# Design review: a minibinder against a Glutamicibacter DUF2190 protein

The target is a DUF2190 family protein from Glutamicibacter, and the sequence used here may be just one domain of it.

Target sequence: MANLATLPTRYPDDKPWFDLKDYLAPGLVPRFTGACAAQADGNTIKYAVRILIPAGFVPVSAGGGWVIMQDLPSELRVGAAIVGVAAYNIALTQVVADTAGRILIPTRTGQNPANETEIGFMLTGWRKG

The site is a surface of strands and neighboring loops that mixes hydrophobic and charged side chains. The binder has 63 residues in three helices.

Starting binder sequence: SELVEQYIQNLRQELDWMRQNPSPSYLRIMIRFFEIEYKKIRYPRVRRVIRRVLRVLRRLLRQ

At the start, the binder's first helix lies against the target's Val85, Leu92, Met122 and Lys46. Its second helix runs from the target's Tyr11 and Asp14 past Phe32 and Arg50 to Glu118, and the following loop reaches target residues 90 to 92.

All structures and binding outcomes here are computer predictions, not measurements. Every substitution is in the binder, and each design is compared with the working design, the best one so far.

## 1. Tyr7Glu, Glu14Asp and Glu37Gln

Tyr7 rests on the target's Val85 and Leu92, and Glu37 on its Ala87. Glu14 forms a salt bridge with target Lys46, touches Met122 and hydrogen bonds to Thr124. With all three replaced, predicted binding is much weaker, and no reliable pose emerges. Putting a charge on a hydrophobic patch at position 7 is a plausible cause, though the effects cannot be separated.

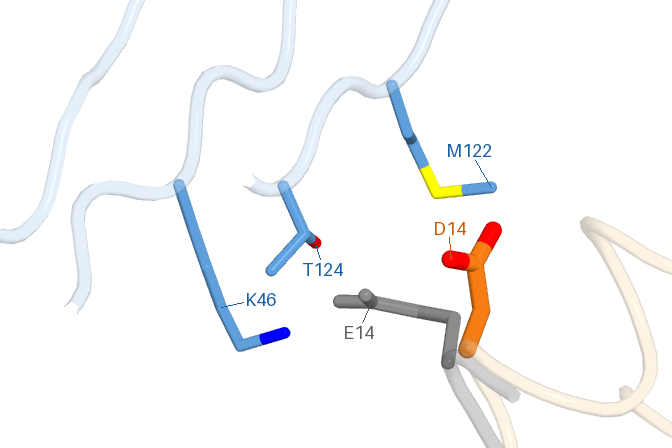
Glu14Asp overlaid on the earlier pose near target Lys46, Met122 and Thr124, with the old side chain gray, the new one orange and target residues blue. Dashes in these pictures mark polar contacts in a single prediction; a bond that most other predictions lack is treated as absent in the text.

## 2. Glu14Gln

This substitution keeps the length of Glu14 but removes the charge that pairs with target Lys46. It is predicted to be harmless, with no gain, and the working design stays. Gln14 retains the contact with target Met122 and the hydrogen bond to Thr124, so the salt bridge appears dispensable in this pose.

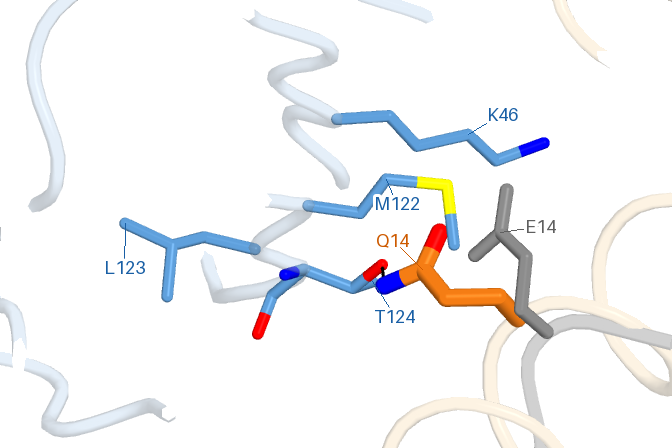
Glu14Gln beside target Lys46, Met122 and Thr124.

## 3. Trp17Phe

The binder's Trp17, in the first helix, leans on target Lys46. With a smaller ring there, predicted affinity is about the same, and the substitution is not kept. Phe17 still meets that lysine, which suggests either ring can cover it. Elsewhere, binder Ser25 loses a backbone hydrogen bond to target Asp14, and binder Glu37 leaves target Ala87, at no evident cost.

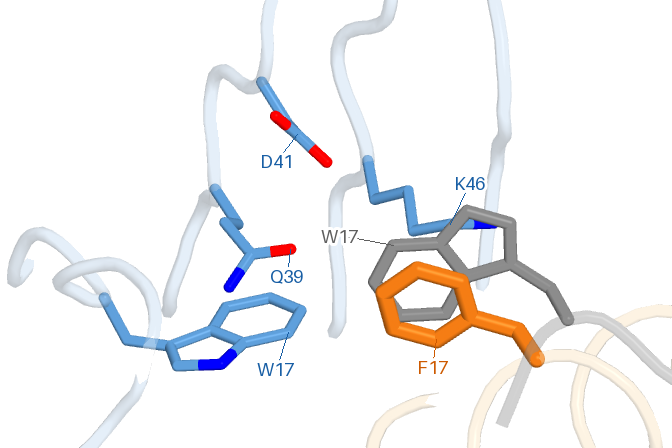
Binder Trp17Phe among the target's Trp17, Gln39, Asp41 and Lys46.

## 4. Leu3Val, Val4Phe and Pro24Phe

Leu3 sits against the target's Val85, Leu92 and Thr93, while Val4 only grazes Leu92. Pro24, at the start of the second helix, touches target Tyr11. The modelled interaction gets far weaker, leaving the binder without a dependable placement. Valine may be too short to fill leucine's place, or the new rings may crowd their surroundings.

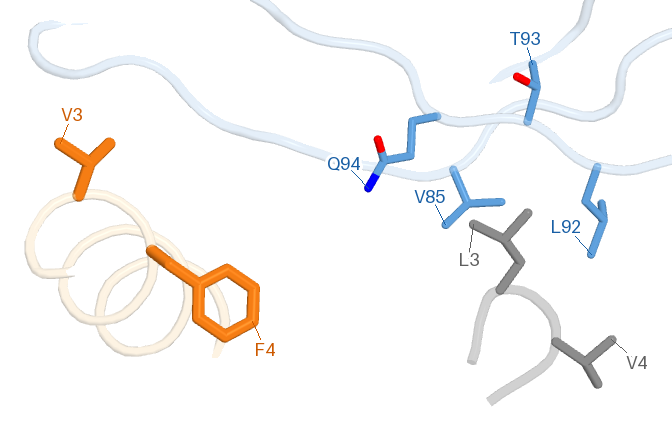
Leu3Val and Val4Phe overlaid on the earlier pose near target Val85, Leu92 and Thr93.

## 5. Leu3Asn, Leu11Phe, Arg32Met and Glu37Gln

Leu3 covers the target's Val85 and Leu92, and Leu11 brushes its Met122. In the second helix, Arg32 lies on target Phe32 and Glu37 on target Ala87. Predicted affinity falls sharply, and the complex is too uncertain to read. A polar asparagine seems a poor match for the hydrophobic patch under position 3, but any of the four could contribute.

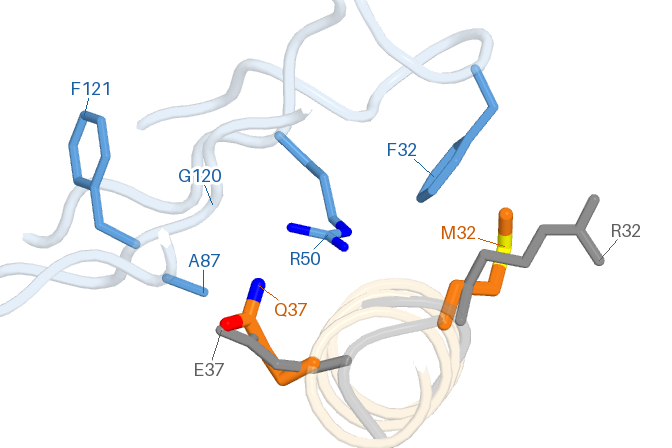
Glu37Gln and Arg32Met overlaid on the earlier pose near target Phe32, Arg50 and Ala87.

## 6. Glu37Ile

Glu37 holds an acidic side chain against the methyl group of target Ala87. With isoleucine in its place, predicted binding is stronger, and this becomes the working design.

Ile37 also touches that alanine, but the pose moves. Binder Glu14 gives up target Lys46 and Thr124 for a salt bridge with Arg50, and binder Ser23 loses its hydrogen bond to target Asp14. Binder Trp17 now meets the target's own Trp17, and binder Ile29 meets target Phe32. The gain may owe as much to this rearrangement as to the isoleucine contact.

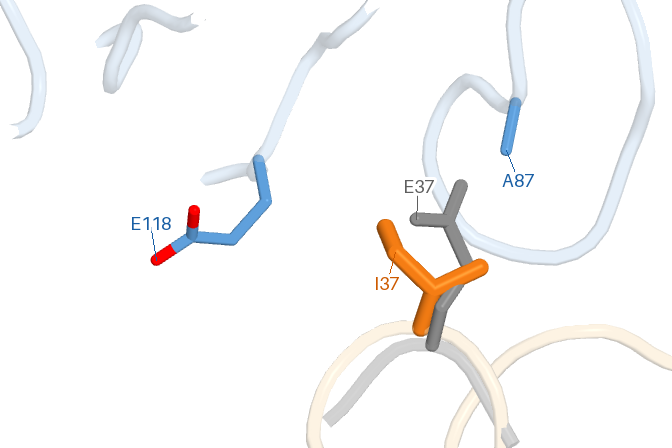
Glu37Ile near target Ala87 and Glu118, with the old binder overlaid on the new pose.

## 7. Gln6Tyr, Ile29Phe and Phe33Leu

Gln6 touches target Val85, Ile29 touches target Phe32, and Phe33 lies over the target's Arg50 and Gly120. The combination is predicted to be very harmful and yields no trustworthy pose. Losing the broad ring at position 33 could leave a gap mid-interface, although the two added rings may also fit poorly.

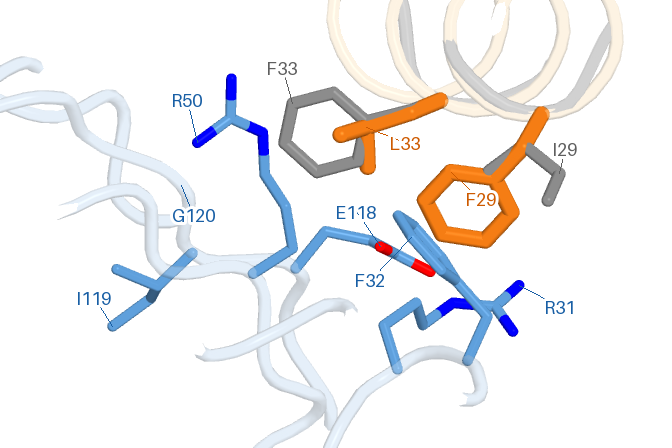
Phe33Leu and Ile29Phe overlaid on the earlier pose near target Phe32, Arg50 and Gly120.

## 8. Lys40Arg

Lys40, late in the second helix, makes only glancing contact with the target's Asn89, Ile90 and residues 116 to 118. Predicted affinity falls with arginine, so lysine stays. Arg40 gains a hydrogen bond to target Asn89, and the contacts do not explain the decline.

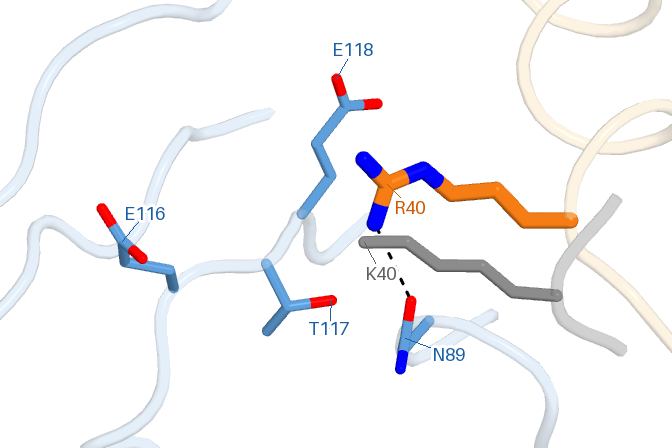
Lys40Arg beside target Asn89, Glu116 and Glu118.

## 9. Tyr7Val, Phe33Asp, Arg42Ile and Tyr43Met

Tyr7 spans target residues 85 to 87 and Leu92, and Phe33 covers the target's Arg50 and Gly120. In the loop, Arg42 makes a backbone-to-backbone hydrogen bond with target Ile90, while Tyr43 rests on target Ala91 and Leu92. Predicted binding is far weaker, with no settled arrangement of the two chains. Removing three aromatic rings at once probably strips away too much contact surface.

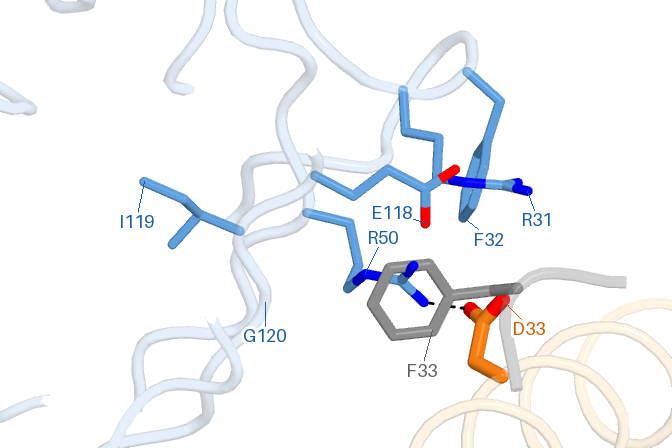
Phe33Asp near target Phe32, Arg50 and Gly120.

## 10. Glu14Asn

Glu14 now pairs with target Arg50 and touches Met122. Shortening and neutralizing it makes the modelled interaction much weaker, and no reliable pose remains. Neutral glutamine is tolerated in design 2, but there the salt bridge is to a different partner. This pose may depend on having an acid next to the target's Arg50.

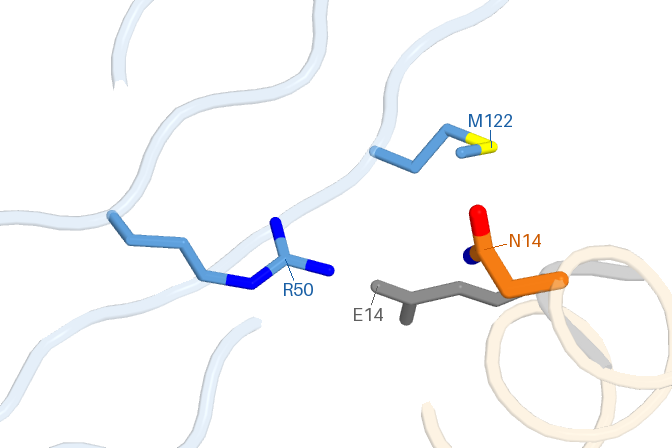
Glu14Asn overlaid on the earlier pose near target Arg50 and Met122.

## 11. Tyr7Glu, Trp17Phe, Arg42Asn and Tyr43Trp

Tyr7 and Tyr43 both contact target Leu92, and Arg42 lies along target Ile90. The binder's Trp17 touches the target's Trp17 and Met122. Predicted affinity falls steeply, and the binder's position becomes uncertain. As in design 1, a glutamate facing hydrophobic residues from position 7 is a suspect, though it is never tested alone.

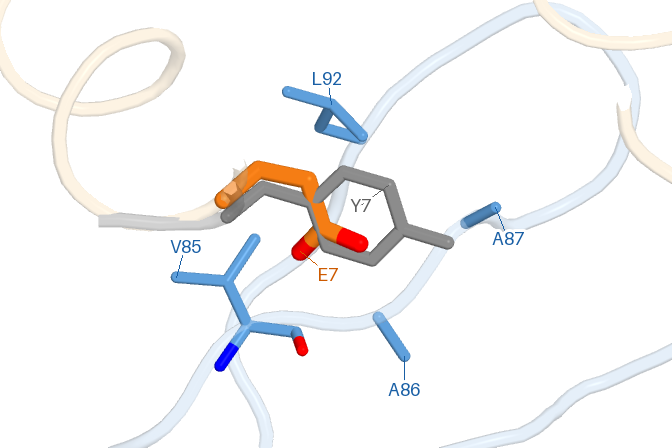
Tyr7Glu overlaid on the earlier pose near target Val85, Ala87 and Leu92.

## 12. Ser23Glu

Ser23, in the loop before the second helix, has no consistent contact with the target in the working design. Glutamate here is predicted to be strongly harmful, and no convincing complex forms. Lost contacts cannot account for this. In this background, the added charge may be poorly placed relative to target Asp14.

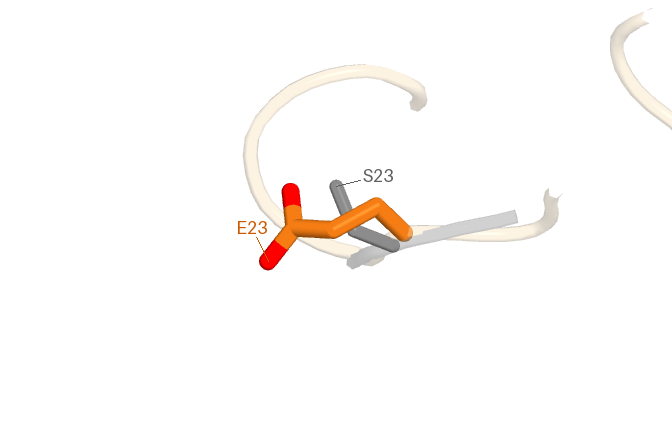
Ser23Glu overlaid on the earlier pose, with no target residue close enough to draw.

## 13. Gln6Phe, Glu14Tyr, Ile29Val and Tyr43Gln

These positions touch the target's Val85, Arg50, Phe32 and Leu92, respectively. The modelled interaction gets much weaker, with no pose firm enough to interpret. As in design 10, target Arg50 loses its acidic partner, and the changes at binder positions 29 and 43 may thin the hydrophobic contacts as well.

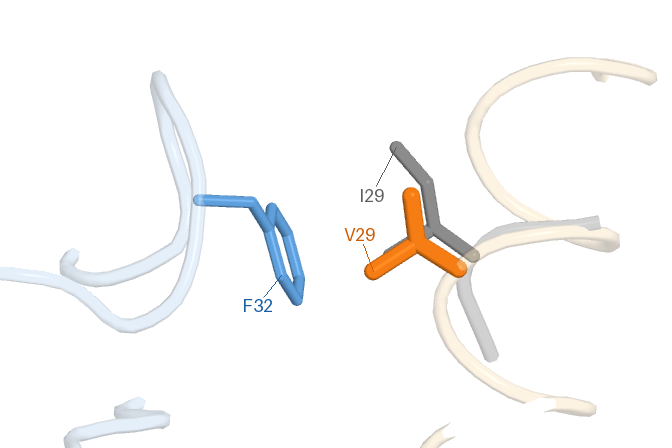
Ile29Val overlaid on the earlier pose beside target Phe32.

## 14. Glu14Asn, Ser23Glu and Ile37Asp

Glu14 pairs with target Arg50, Ser23 has no regular partner, and Ile37 touches target Ala87. Predicted binding is much stronger, and all three substitutions enter the working design.

The pose shifts again, and Asp37 takes over the salt bridge with target Arg50, while Asn14 stays on target Met122. Glu23 hydrogen bonds to the target's Trp17 and Gln39 and lies against its Lys15 and Asp14, despite sharing the aspartate's charge. Binder Leu3 regains target Thr93, binder Pro24 regains target Tyr11, and binder Asn10 bonds to the backbone of target Met122.

Glu14Asn and Ser23Glu are each predicted to be very harmful alone, so their effect depends on context. A likely reading is that Asp37 frees position 14 from pairing with the arginine and favors a pose in which Glu23 finds partners.

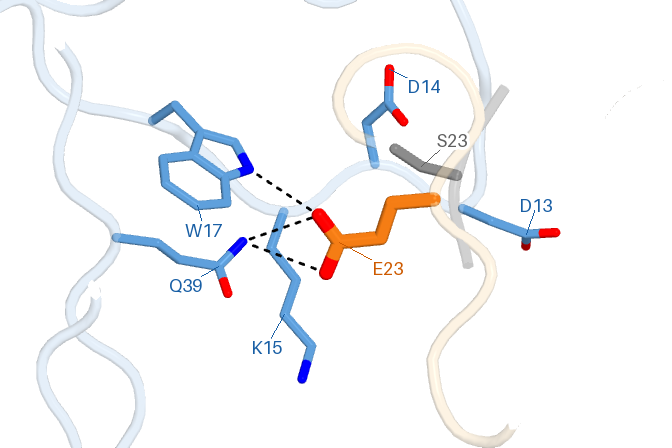
Ser23Glu among target Asp14, Lys15, Trp17 and Gln39, with the old binder overlaid on the new pose.

## 15. Leu3Phe, Glu23Asp and Phe33Leu

Leu3 contacts the target's Val85, Leu92 and Thr93, and Glu23 bonds to its Trp17 and Gln39. Phe33 nestles among target Phe32, Ala35, Ala48, Val49 and Arg50. Predicted affinity falls a long way, and the pose is no longer well defined. Aspartate may not reach the hydrogen-bond partners, leucine may underfill the pocket, or phenylalanine may be too bulky at position 3.

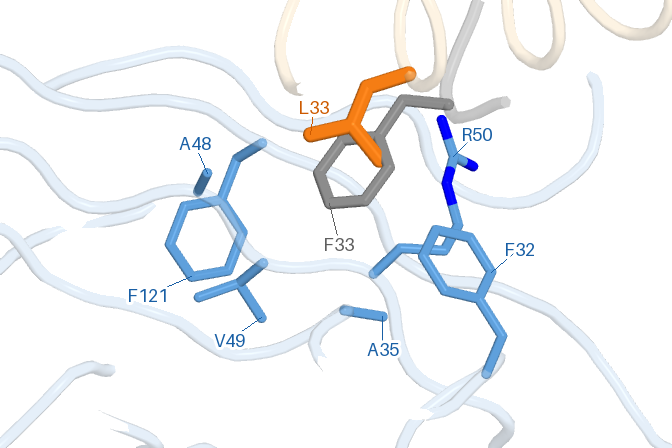
Phe33Leu among target Phe32, Ala35, Ala48, Val49 and Arg50.

## 16. Gln6Leu

Gln6, in the first helix, touches target Val85. With leucine, the modelled interaction gets weaker, and glutamine is retained. Leu6 meets the same valine, so the contacts offer no clear reason for the loss.

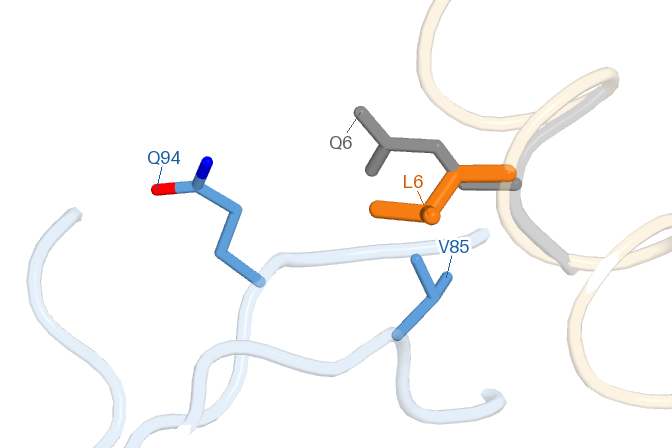
Gln6Leu near target Val85 and Gln94.

## 17. Asn10Thr, Ser25Gln, Lys40Arg and Ile50Leu

Asn10 bonds to the backbone of target Met122, and Ser25 bonds to target Asp14. Lys40 hydrogen bonds to target Asn89 and touches Glu118, while Ile50, in the third helix, has no lasting target contact. Together the substitutions are predicted to be helpful, and all four join the working design.

Thr10 only skims target Met122, and Leu50 stays out of the interface. Gln25 reaches target Leu7 and bonds to the backbone of Pro8. Arg40 keeps the bond to target Asn89 and adds a salt bridge with Glu118, and binder Ile36 picks up target Arg31. That salt bridge is absent in design 8, which may explain the different result, but no single substitution can be credited.

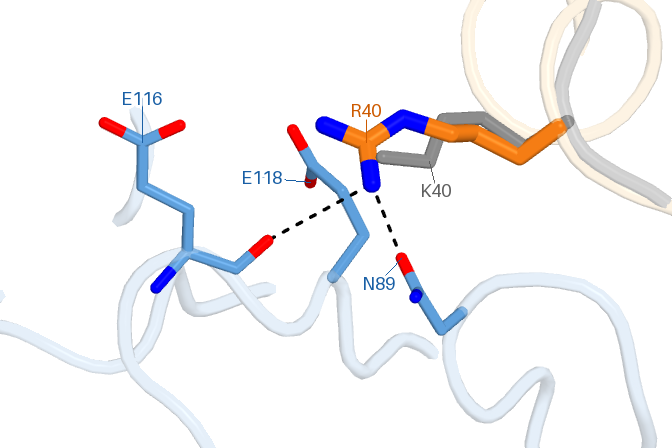
Lys40Arg beside target Asn89, Glu116 and Glu118.

## 18. Gln6Leu

Gln6 still touches target Val85 in the updated working design. This time leucine leaves predicted affinity essentially unchanged, and it is not adopted. Leu6 contacts target Gly84 as well as Val85. Together with design 16, this suggests that extra hydrophobicity buys nothing here.

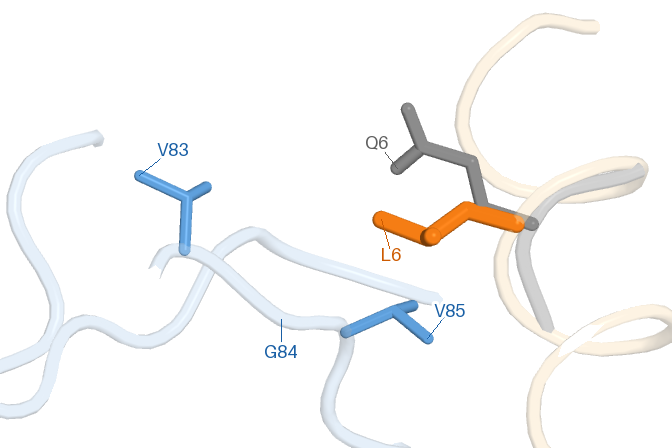
Gln6Leu near target Val83, Gly84 and Val85.

## What the predictions favor

Design 17 is the best overall, with a confidently modelled interface and much stronger predicted binding than the start. It carries Asn10Thr, Glu14Asn, Ser23Glu, Ser25Gln, Glu37Asp, Lys40Arg and Ile50Leu.

Final binder sequence: SELVEQYIQTLRQNLDWMRQNPEPQYLRIMIRFFEIDYKRIRYPRVRRVLRRVLRVLRRLLRQ

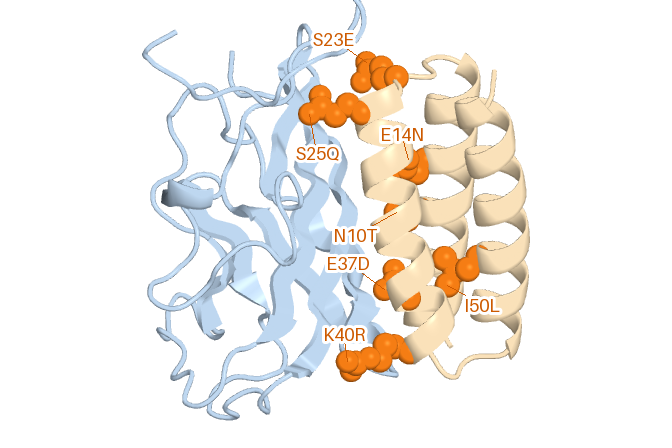
The final complex, with the target pale blue, the binder pale orange and side chains that differ from the start as orange spheres.

The predictions favor hydrophobic cover over two parts of the target. Binder Leu3, Tyr7 and Tyr43 gather on the patch around target Leu92, while binder Phe33 fills the pocket by target Ala48, Val49 and Arg50, with binder Met30 and Phe34 on target Met122. Every design that alters binder position 3, 7, 33 or 43 has much weaker predicted binding, although all of them carry other substitutions too.

Around these contacts, the favored pattern is an acid for target Arg50, supplied by binder Asp37, and a glutamate at binder position 23 that reaches target Trp17 and Gln39. Binder Arg40 pairs with target Glu118, Gln25 bonds to the backbone of target Pro8, and the backbone of binder Arg42 bonds to target Ile90.

The predictions argue against putting charges or smaller side chains on the hydrophobic patches, taking away the acidic partner of target Arg50 without replacing it, and using leucine at binder position 6. They also caution against transferring Asn14, Glu23 or Arg40 into a binder singly, since each appears in an improved design only alongside other substitutions.